Biochemist: The target is a heavy metal-associated isoprenylated plant protein 47-like, from flowering plants. Where does our 91-residue minibinder sit on it?

Target: MHVRNISISGKFFLGSCRSPTIGISLGKDSKKMKRKIVMKVPMNCRKCQTKALKIATTVDGVNSVALGEEKDRVVVIGEGVDAFKLAKSLRKKFKAADIITVAEVK

Starting binder: NEEDEVSDEDFEEIFDAALEKVLERGSAILIIPEELVPDEDRLFRLLSRLARREAASDIPDDYKITVRIIRKDGYLYITFRLRPEEEQENQ

A model of the two together, with the target as the first chain:
Amino acid sequence: MHVRNISISGKFFLGSCRSPTIGISLGKDSKKMKRKIVMKVPMNCRKCQTKALKIATTVDGVNSVALGEEKDRVVVIGEGVDAFKLAKSLRKKFKAADIITVAEVK
Amino acid sequence: NEEDEVSDEDFEEIFDAALEKVLERGSAILIIPEELVPDEDRLFRLLSRLARREAASDIPDDYKITVRIIRKDGYLYITFRLRPEEEQENQ
Repeated sequence: MHVRNISISGKFFLGSCRSPTIGISLGKDSKKMKRKIVMKVPMNCRKCQTKALKIATTVDGVNSVALGEEKDRVVVIGEGVDAFKLAKSLRKKFKAADIITVAEVK
Repeated sequence: NEEDEVSDEDFEEIFDAALEKVLERGSAILIIPEELVPDEDRLFRLLSRLARREAASDIPDDYKITVRIIRKDGYLYITFRLRPEEEQENQ
């Protein structure tokens, strides 16, 4: 197991203060019920895999995106993730995006 | 397979999405097969460049984004977290 850390600092000054929305991310929402959604998406190429990763990562509520052991699985974990919205977003770029499972996780 | 090679731009799009998620939610996690990215130094350089470009405009004062890359069991676990700048490493 190899660990590398990258620190990215942005000292953005002035009144570009979007911090009020950051307070929302500091809420105890991270301890709320999480859902795990397994999608079947035809990703038979590495570029297809990156496209699916990008799309899934942008869906509201998604916190974690994993490519499964099989090359056609996308696993999403997040709070309040809408499986239908996830499928709809993936179908914008893929001919198919099927919901395999939706489960609550701890 | 030369046409199946992932470009820097492809990774940048994924990382852009992850950075936006971390600014919205405080964290984001990507778990990808290691063969998708055989060179961790490339990822490090891409992440550093992107962080300077995009996150610098949206990161709140006194905060930073940390990125942790773990290679485990054939996968890369890339974890993005929004953290207060005063303590960068919780060891």

Structural biologist: It covers a target helix bearing R46, K54 and T57, and pairs strands with target N63 to L67 and with the target's N-terminal segment. All structures and outcomes here come from a structural model, so they are plausible predictions that no experiment has checked.

Biochemist: Trial 1 makes E5->K, L36->A and R71->K in the binder. What happens?

Structural biologist: Binder L36 rests against target R46 and T50, E5 grazes K47, and R71 pairs backbones with H2. The trio is expected to reduce affinity sharply. The model cannot place this variant reliably; a lost leucine contact or added positive charge near a basic helix might be responsible.

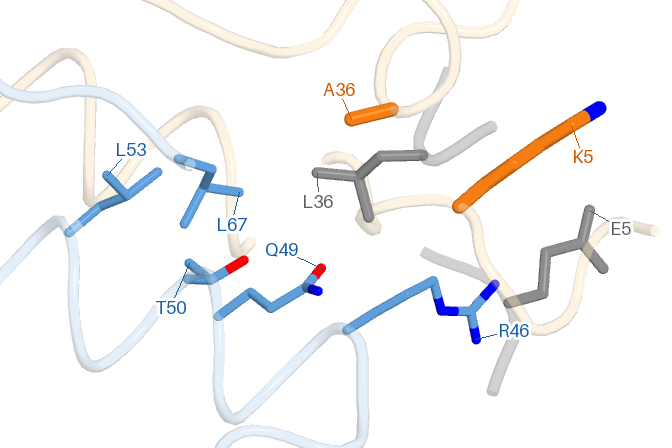
L36->A and E5->K near target R46 and T50, with old side chains gray, new ones orange and target residues blue. Dashes in these pictures mark polar contacts in a single prediction; a bond that most other predictions lack is treated as absent in the text.

Biochemist: What about A28->F, E35->D and L50->I in trial 2?

Structural biologist: Binder A28 only brushes target N63, E35 brushes R46, and L50 has no stable partner. This variant is more likely to bind, by the model, and becomes the working design. F28 lies against target T57, N63, S64 and V65, D35 gains a backbone hydrogen bond with R46, and I50 stays unengaged. The ring probably fills space between the target's helix and strand, though this trial doesn't isolate it.

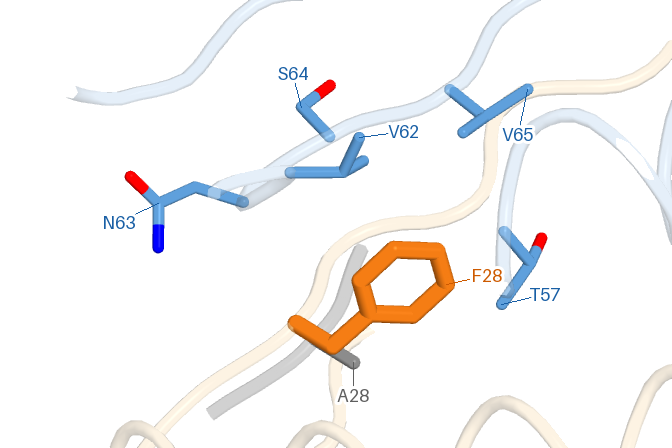
A28->F beside target T57 and V62 to V65.

Biochemist: Trial 3 adds K21->Y, T66->V and I70->V to that design.

Structural biologist: Binder K21 touches target T57 and hydrogen-bonds to the V59 backbone; T66 skims I6 and S7, and I70 meets V3. Binding becomes far less likely, by the model. Y21 contacts target V62 instead, and binder F28 loses target S64. Both valines keep the old contacts, so I suspect the lost lysine bond.

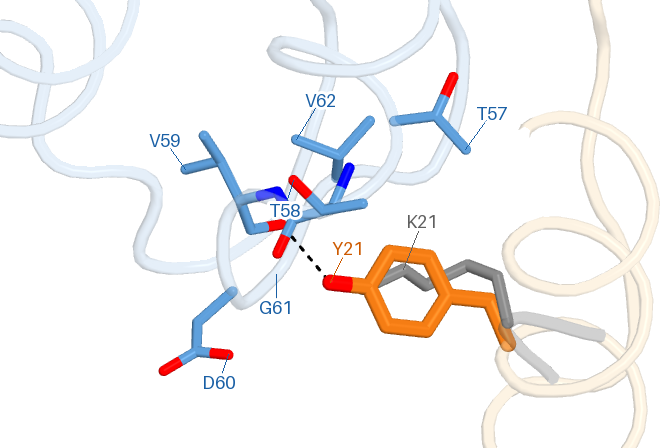
K21->Y near target T57, V59 and V62.

Biochemist: How does trial 4 fare, with F44->W, D61->P and V67->A?

Structural biologist: Binder F44 covers target R4 and I6, D61 bonds to R18, and V67 pairs with I6. Expected affinity is about the same. The binder shifts and all three positions lose steady contact, perhaps offset by new contacts with target V62 and G68.

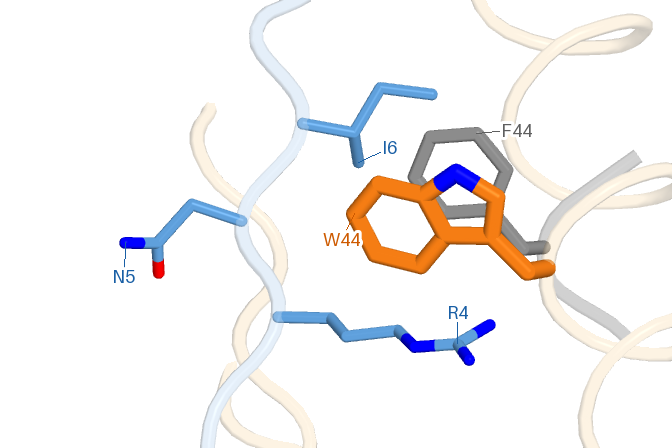
F44->W near target R4, N5 and I6.

Biochemist: And I29->L, S57->E and I59->E in trial 5?

Structural biologist: Binder I29 pairs with target N63 and V65, while S57 and I59 have backbone bonds with R18. The model finds binding about equally likely. The pose moves and the R18 bonds go, but L29 keeps the pairing, presumably because it uses main-chain atoms.

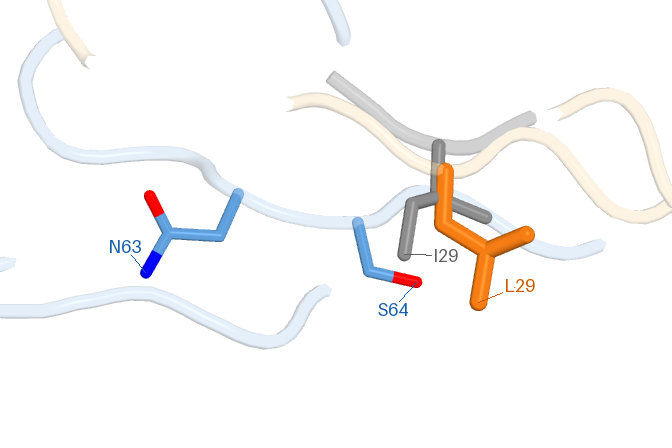
I29->L beside target N63 and S64.

Biochemist: Trial 6 brings E40->D, L47->F and E85->S.

Structural biologist: Binder E40 grazes target R4, L47 leans on I6, and E85 hydrogen-bonds to S9. Predicted affinity holds steady. F47 still meets I6, suggesting either hydrophobic side chain serves, and S85 gives up the S9 bond.

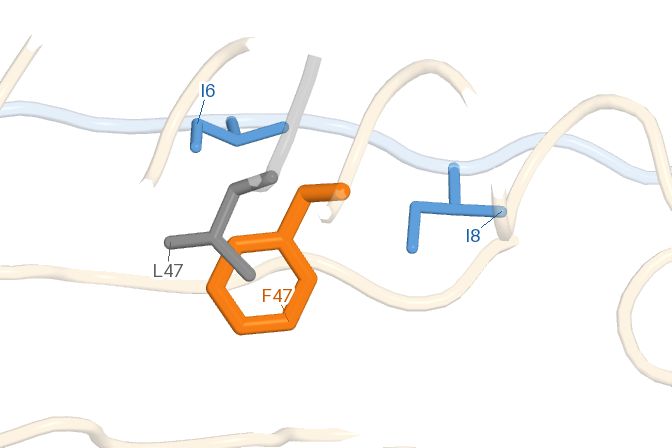
L47->F near target I6 and I8.

Biochemist: What follows from L30->R, K64->N and I70->L in trial 7?

Structural biologist: Binder L30 lightly touches target L53 and V65, K64 skims I8 and S9, and I70 meets V3. These substitutions are expected to reduce affinity. R30 hydrogen-bonds to target T57 and N64 reaches S9, but L70 loosens, and binder E24 approaches the like-charged target D60. That repulsion, or arginine's charge beside a hydrophobic patch, may outweigh the gains.

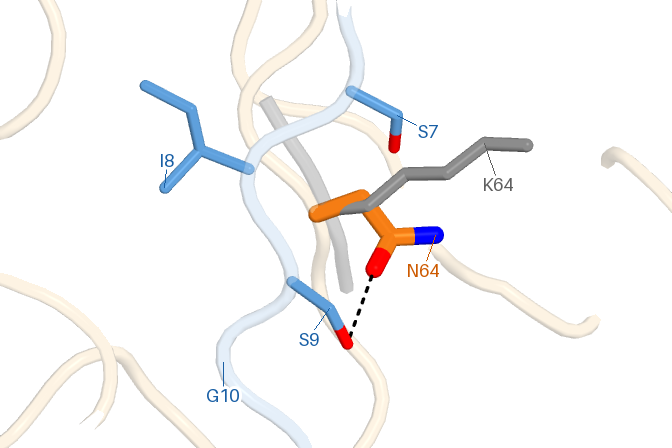
K64->N alongside target S7 to G10.

Biochemist: Trial 8 is R68->I, I69->V and E85->K.

Structural biologist: Binder R68 contacts target V3 and bonds to N5, I69 pairs with R4, and E85 bonds to S9. Binding is about as likely as before, by the model. V69 preserves the pairing, while the bonds to N5 and S9 disappear and so seem dispensable.

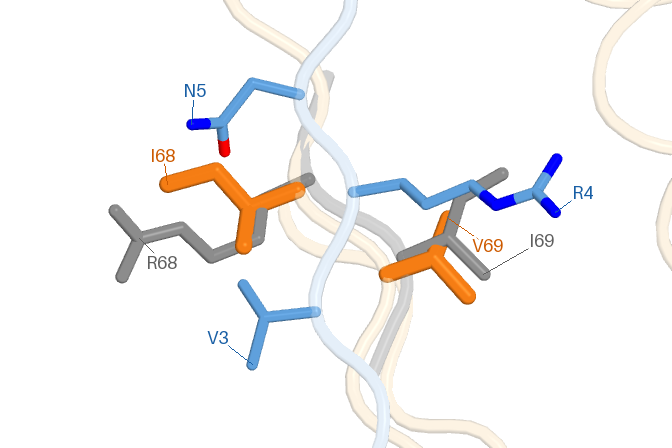
I69->V and R68->I beside target V3, R4 and N5.

Biochemist: And trial 9, with D16->S, F44->W and D61->A?

Structural biologist: Binder D16 has no lasting contact, F44 covers target R4 and I6, and D61 holds R18. Little change in affinity is expected. W44 now spans target R4 to I6, and A61 releases R18. Tryptophan brings no evident gain, whether engaged or not.

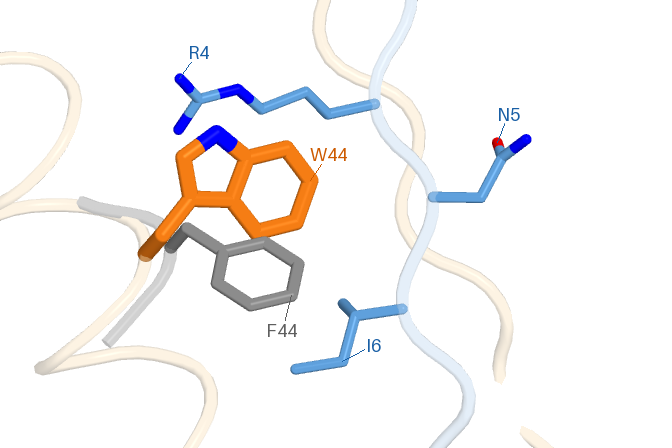
F44->W with target R4 to I6.

Biochemist: Trial 10 combines A18->L, S57->K and D61->P.

Structural biologist: Binder A18 brushes target T57, while S57 and D61 bond to target R18. The model makes it a tie. L18 still only brushes T57, P61 meets target C17, and both R18 bonds vanish, suggesting they contribute little.

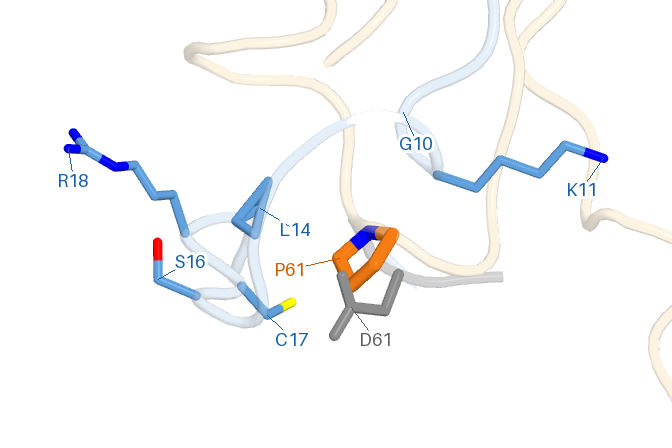
D61->P near target C17 and R18.

Biochemist: What do D4->E, L36->K and D61->E do in trial 11?

Structural biologist: Binder D4 sits against target C45 and R46, bonding to the R46 backbone; L36 touches R46 and T50, and D61 holds R18. The result is less likely to bind, by the model. E4 retains only C45, K36 turns to target Q49, and E61 leaves R18. Since other substitutions at 61 are tolerated, the loosened grip around R46 is the likelier cause.

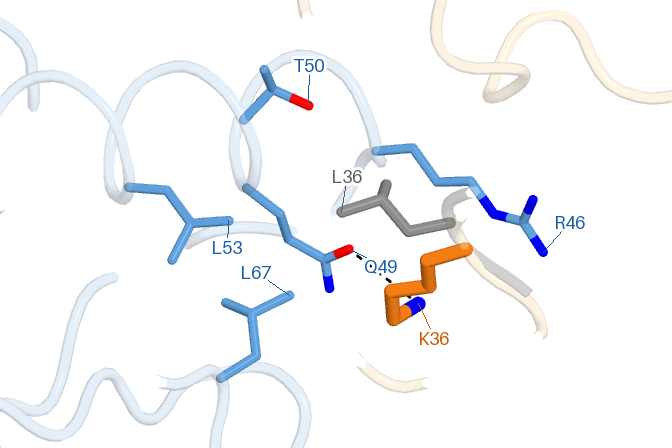
L36->K near target R46, Q49 and T50.

Biochemist: Trial 12 has E13->Q, D41->E and P60->Q.

Structural biologist: Binder E13 and D41 form salt bridges with target K54 and R4 respectively, and P60 touches I22. Expected affinity hardly moves. The latter two contacts fade, but Q13 hydrogen-bonds to K54, which may stand in for the charge pair.

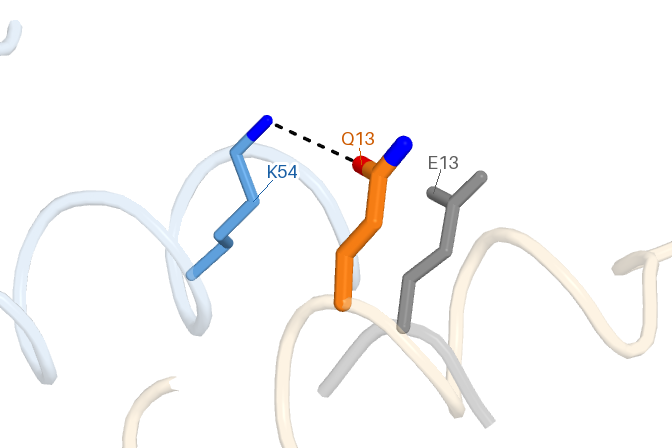
E13->Q beside target K54.

Biochemist: How about V6->M, F28->A and D58->Y in trial 13?

Structural biologist: Binder V6 contacts target R46 and T50, F28 spans T57 and N63 to V65, and D58 grazes R18. This set is expected to reduce affinity greatly. A28 just reaches target N63, M6 keeps only T50, Y58 skims I24, and binder D4 loses its hold. Both the missing ring and the disturbed loop plausibly contribute.

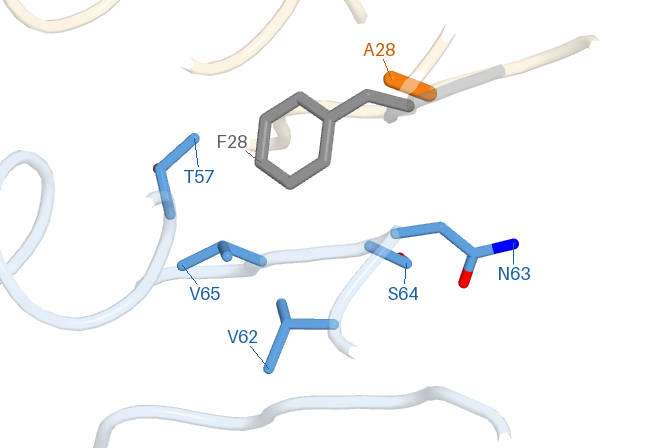
F28->A near target T57 and V62 to V65.

Biochemist: Trial 14 tries D61->P, V67->A and E85->I.

Structural biologist: The original residues bond to target R18, I6 and S9, in that order. By the model, binding is neither more nor less likely. Only the bond to I6 survives, understandably, as alanine offers the same backbone.

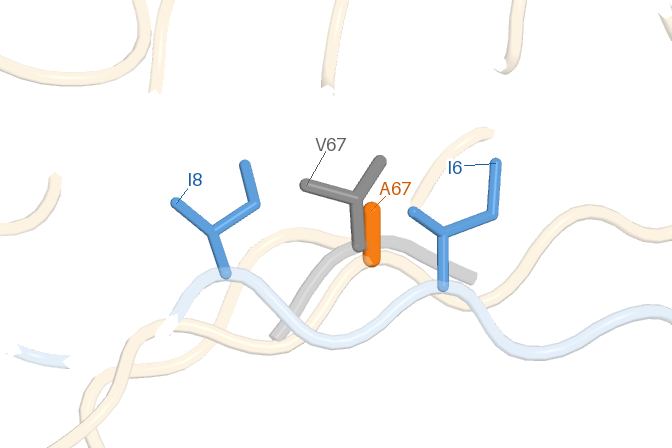
V67->A near target I6 and I8.

Biochemist: And I29->T, A56->W and I59->R in trial 15?

Structural biologist: Binder I29 pairs with target N63 and V65, A56 grazes R18, and I59 contacts G10 and R18. Predicted affinity stays level. The binder shifts, leaving W56 and R59 without steady partners, while T29 maintains the pairing, which probably matters more.

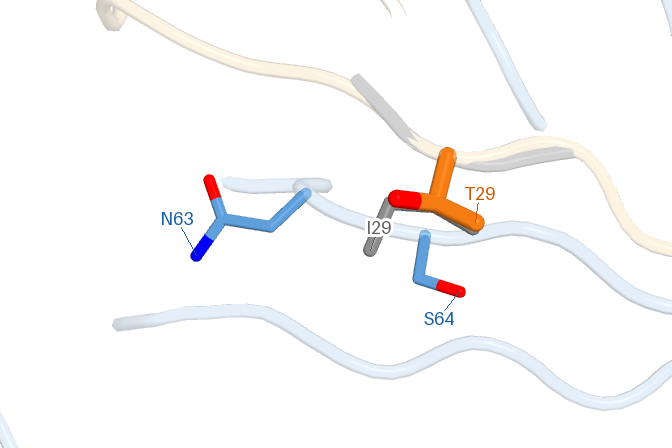
I29->T beside target N63 and S64.

Biochemist: Trial 16 makes D35->E, A51->F and E85->T.

Structural biologist: Binder D35 bonds with target R46, A51 touches I8, and E85 bonds to S9. No real change in affinity is expected. F51 spreads over target I8 to G10 as both bonds disappear; the effects may be small or may cancel.

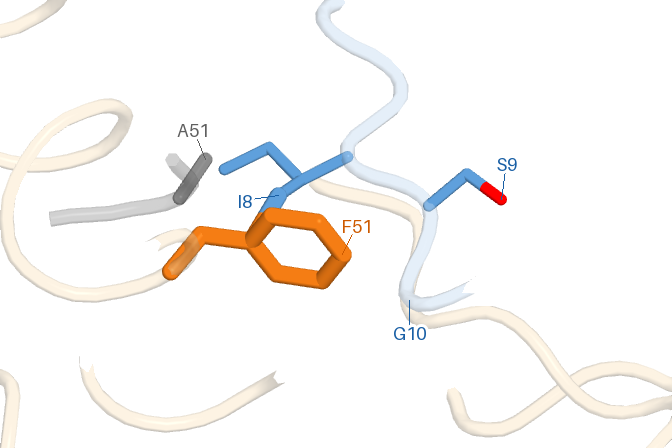
A51->F against target I8, S9 and G10.

Biochemist: What of L23->V, D58->N and L82->R in trial 17?

Structural biologist: Binder L23 and L82 scarcely reach target I22, and D58 grazes R18. The model rates binding similarly likely. V23 meets target F12 and F13, while N58 and R82 have no stable partners. Touching that target loop apparently adds little.

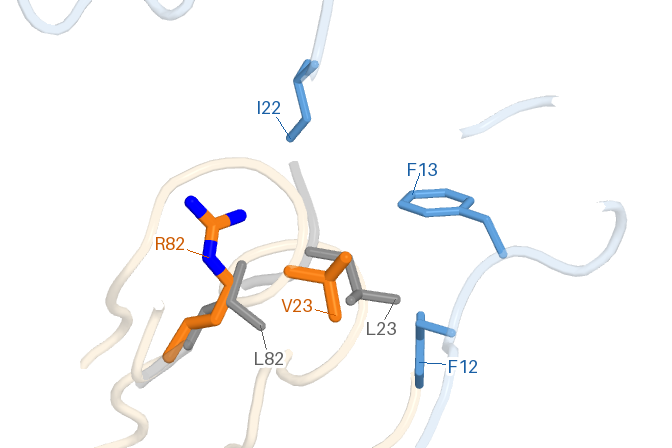
L23->V and L82->R near target F12, F13 and I22.

Biochemist: Trial 18 brings A17->N, A18->L and R49->Y.

Structural biologist: In the working design, still that of trial 2, A17 rests on target T57, A18 brushes it, and R49 has no steady contact. The combination is expected to enhance affinity and is carried forward. N17 hydrogen-bonds to target T57 and the K54 backbone and touches T58. The pose shifts, adding a salt bridge from binder D10 to K54. L18 and Y49 gain no contacts, so the likeliest contributor is asparagine's amide, which suits those polar groups.

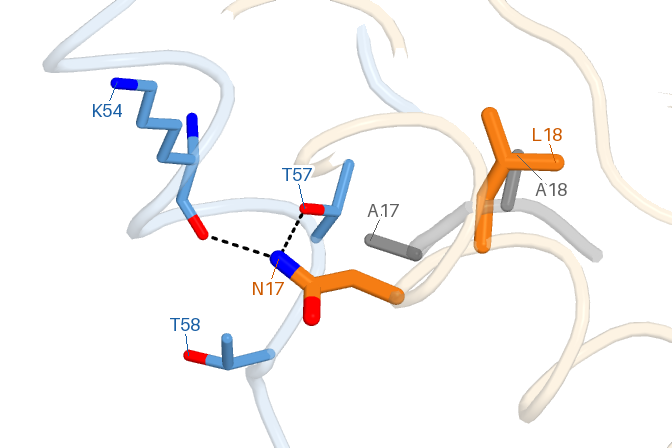
A17->N and A18->L near target K54, T57 and T58.

Biochemist: What do I29->R, I31->T and Y75->W do on top of that, in trial 19?

Structural biologist: Binder I29 and I31 pair with target N63, V65 and L67, while Y75 bonds to the G68 and E69 backbone. Expected affinity is essentially unchanged, so the working design stands. R29 and T31 keep the pairing, and W75 lies across target L67 to E69, perhaps trading hydrogen bonds for surface contact.

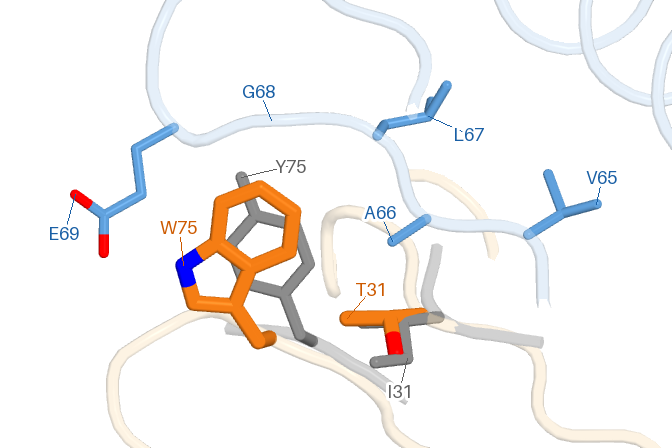
I31->T and Y75->W along target V65 to E69.

Biochemist: Which design comes out best overall?

Structural biologist: The one from trial 18, carrying A17->N, A18->L, A28->F, E35->D, R49->Y and L50->I. By the model, it is far more likely to bind than the start.

Final binder: NEEDEVSDEDFEEIFDNLLEKVLERGSFILIIPEDLVPDEDRLFRLLSYIARREAASDIPDDYKITVRIIRKDGYLYITFRLRPEEEQENQ

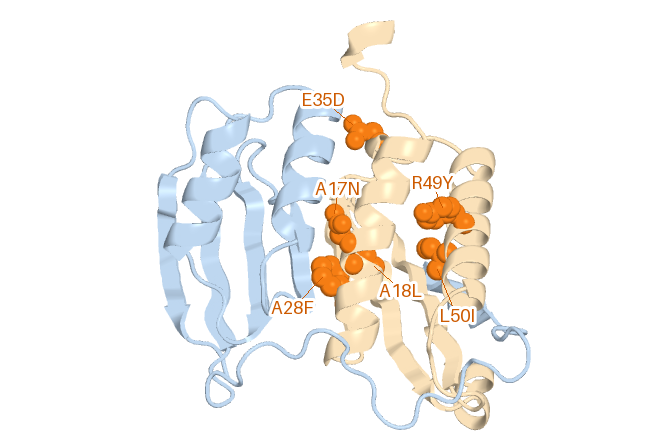
The final complex, with the target pale blue, the binder pale orange and side chains that differ from the start as orange spheres.

Biochemist: So what does this target want from a binder?

Structural biologist: The substitutions come in groups, so individual roles are inferred. The predictions favor an aromatic ring at binder position 28, between target T57 and the neighboring strand, and a small hydrogen-bonding side chain such as asparagine at 17. They favor keeping binder K21, along with the short acidic D4 and hydrophobic V6 and L36 around target R46. Binder D10 and E13 complement the target's lysines, though glutamine also serves at 13, and binder I14 supplies hydrophobic contact with the same helix.

Binder positions 29, 31, 67 and 69 pair through their backbones and tolerate the side chains tried, while positions 57, 59, 61 and 85 seem to offer little. The predictions argue against shrinking binder F28, putting tyrosine at 21, lengthening the side chains at 4 and 6, placing alanine at 36, or introducing positive charge at 30 or 36.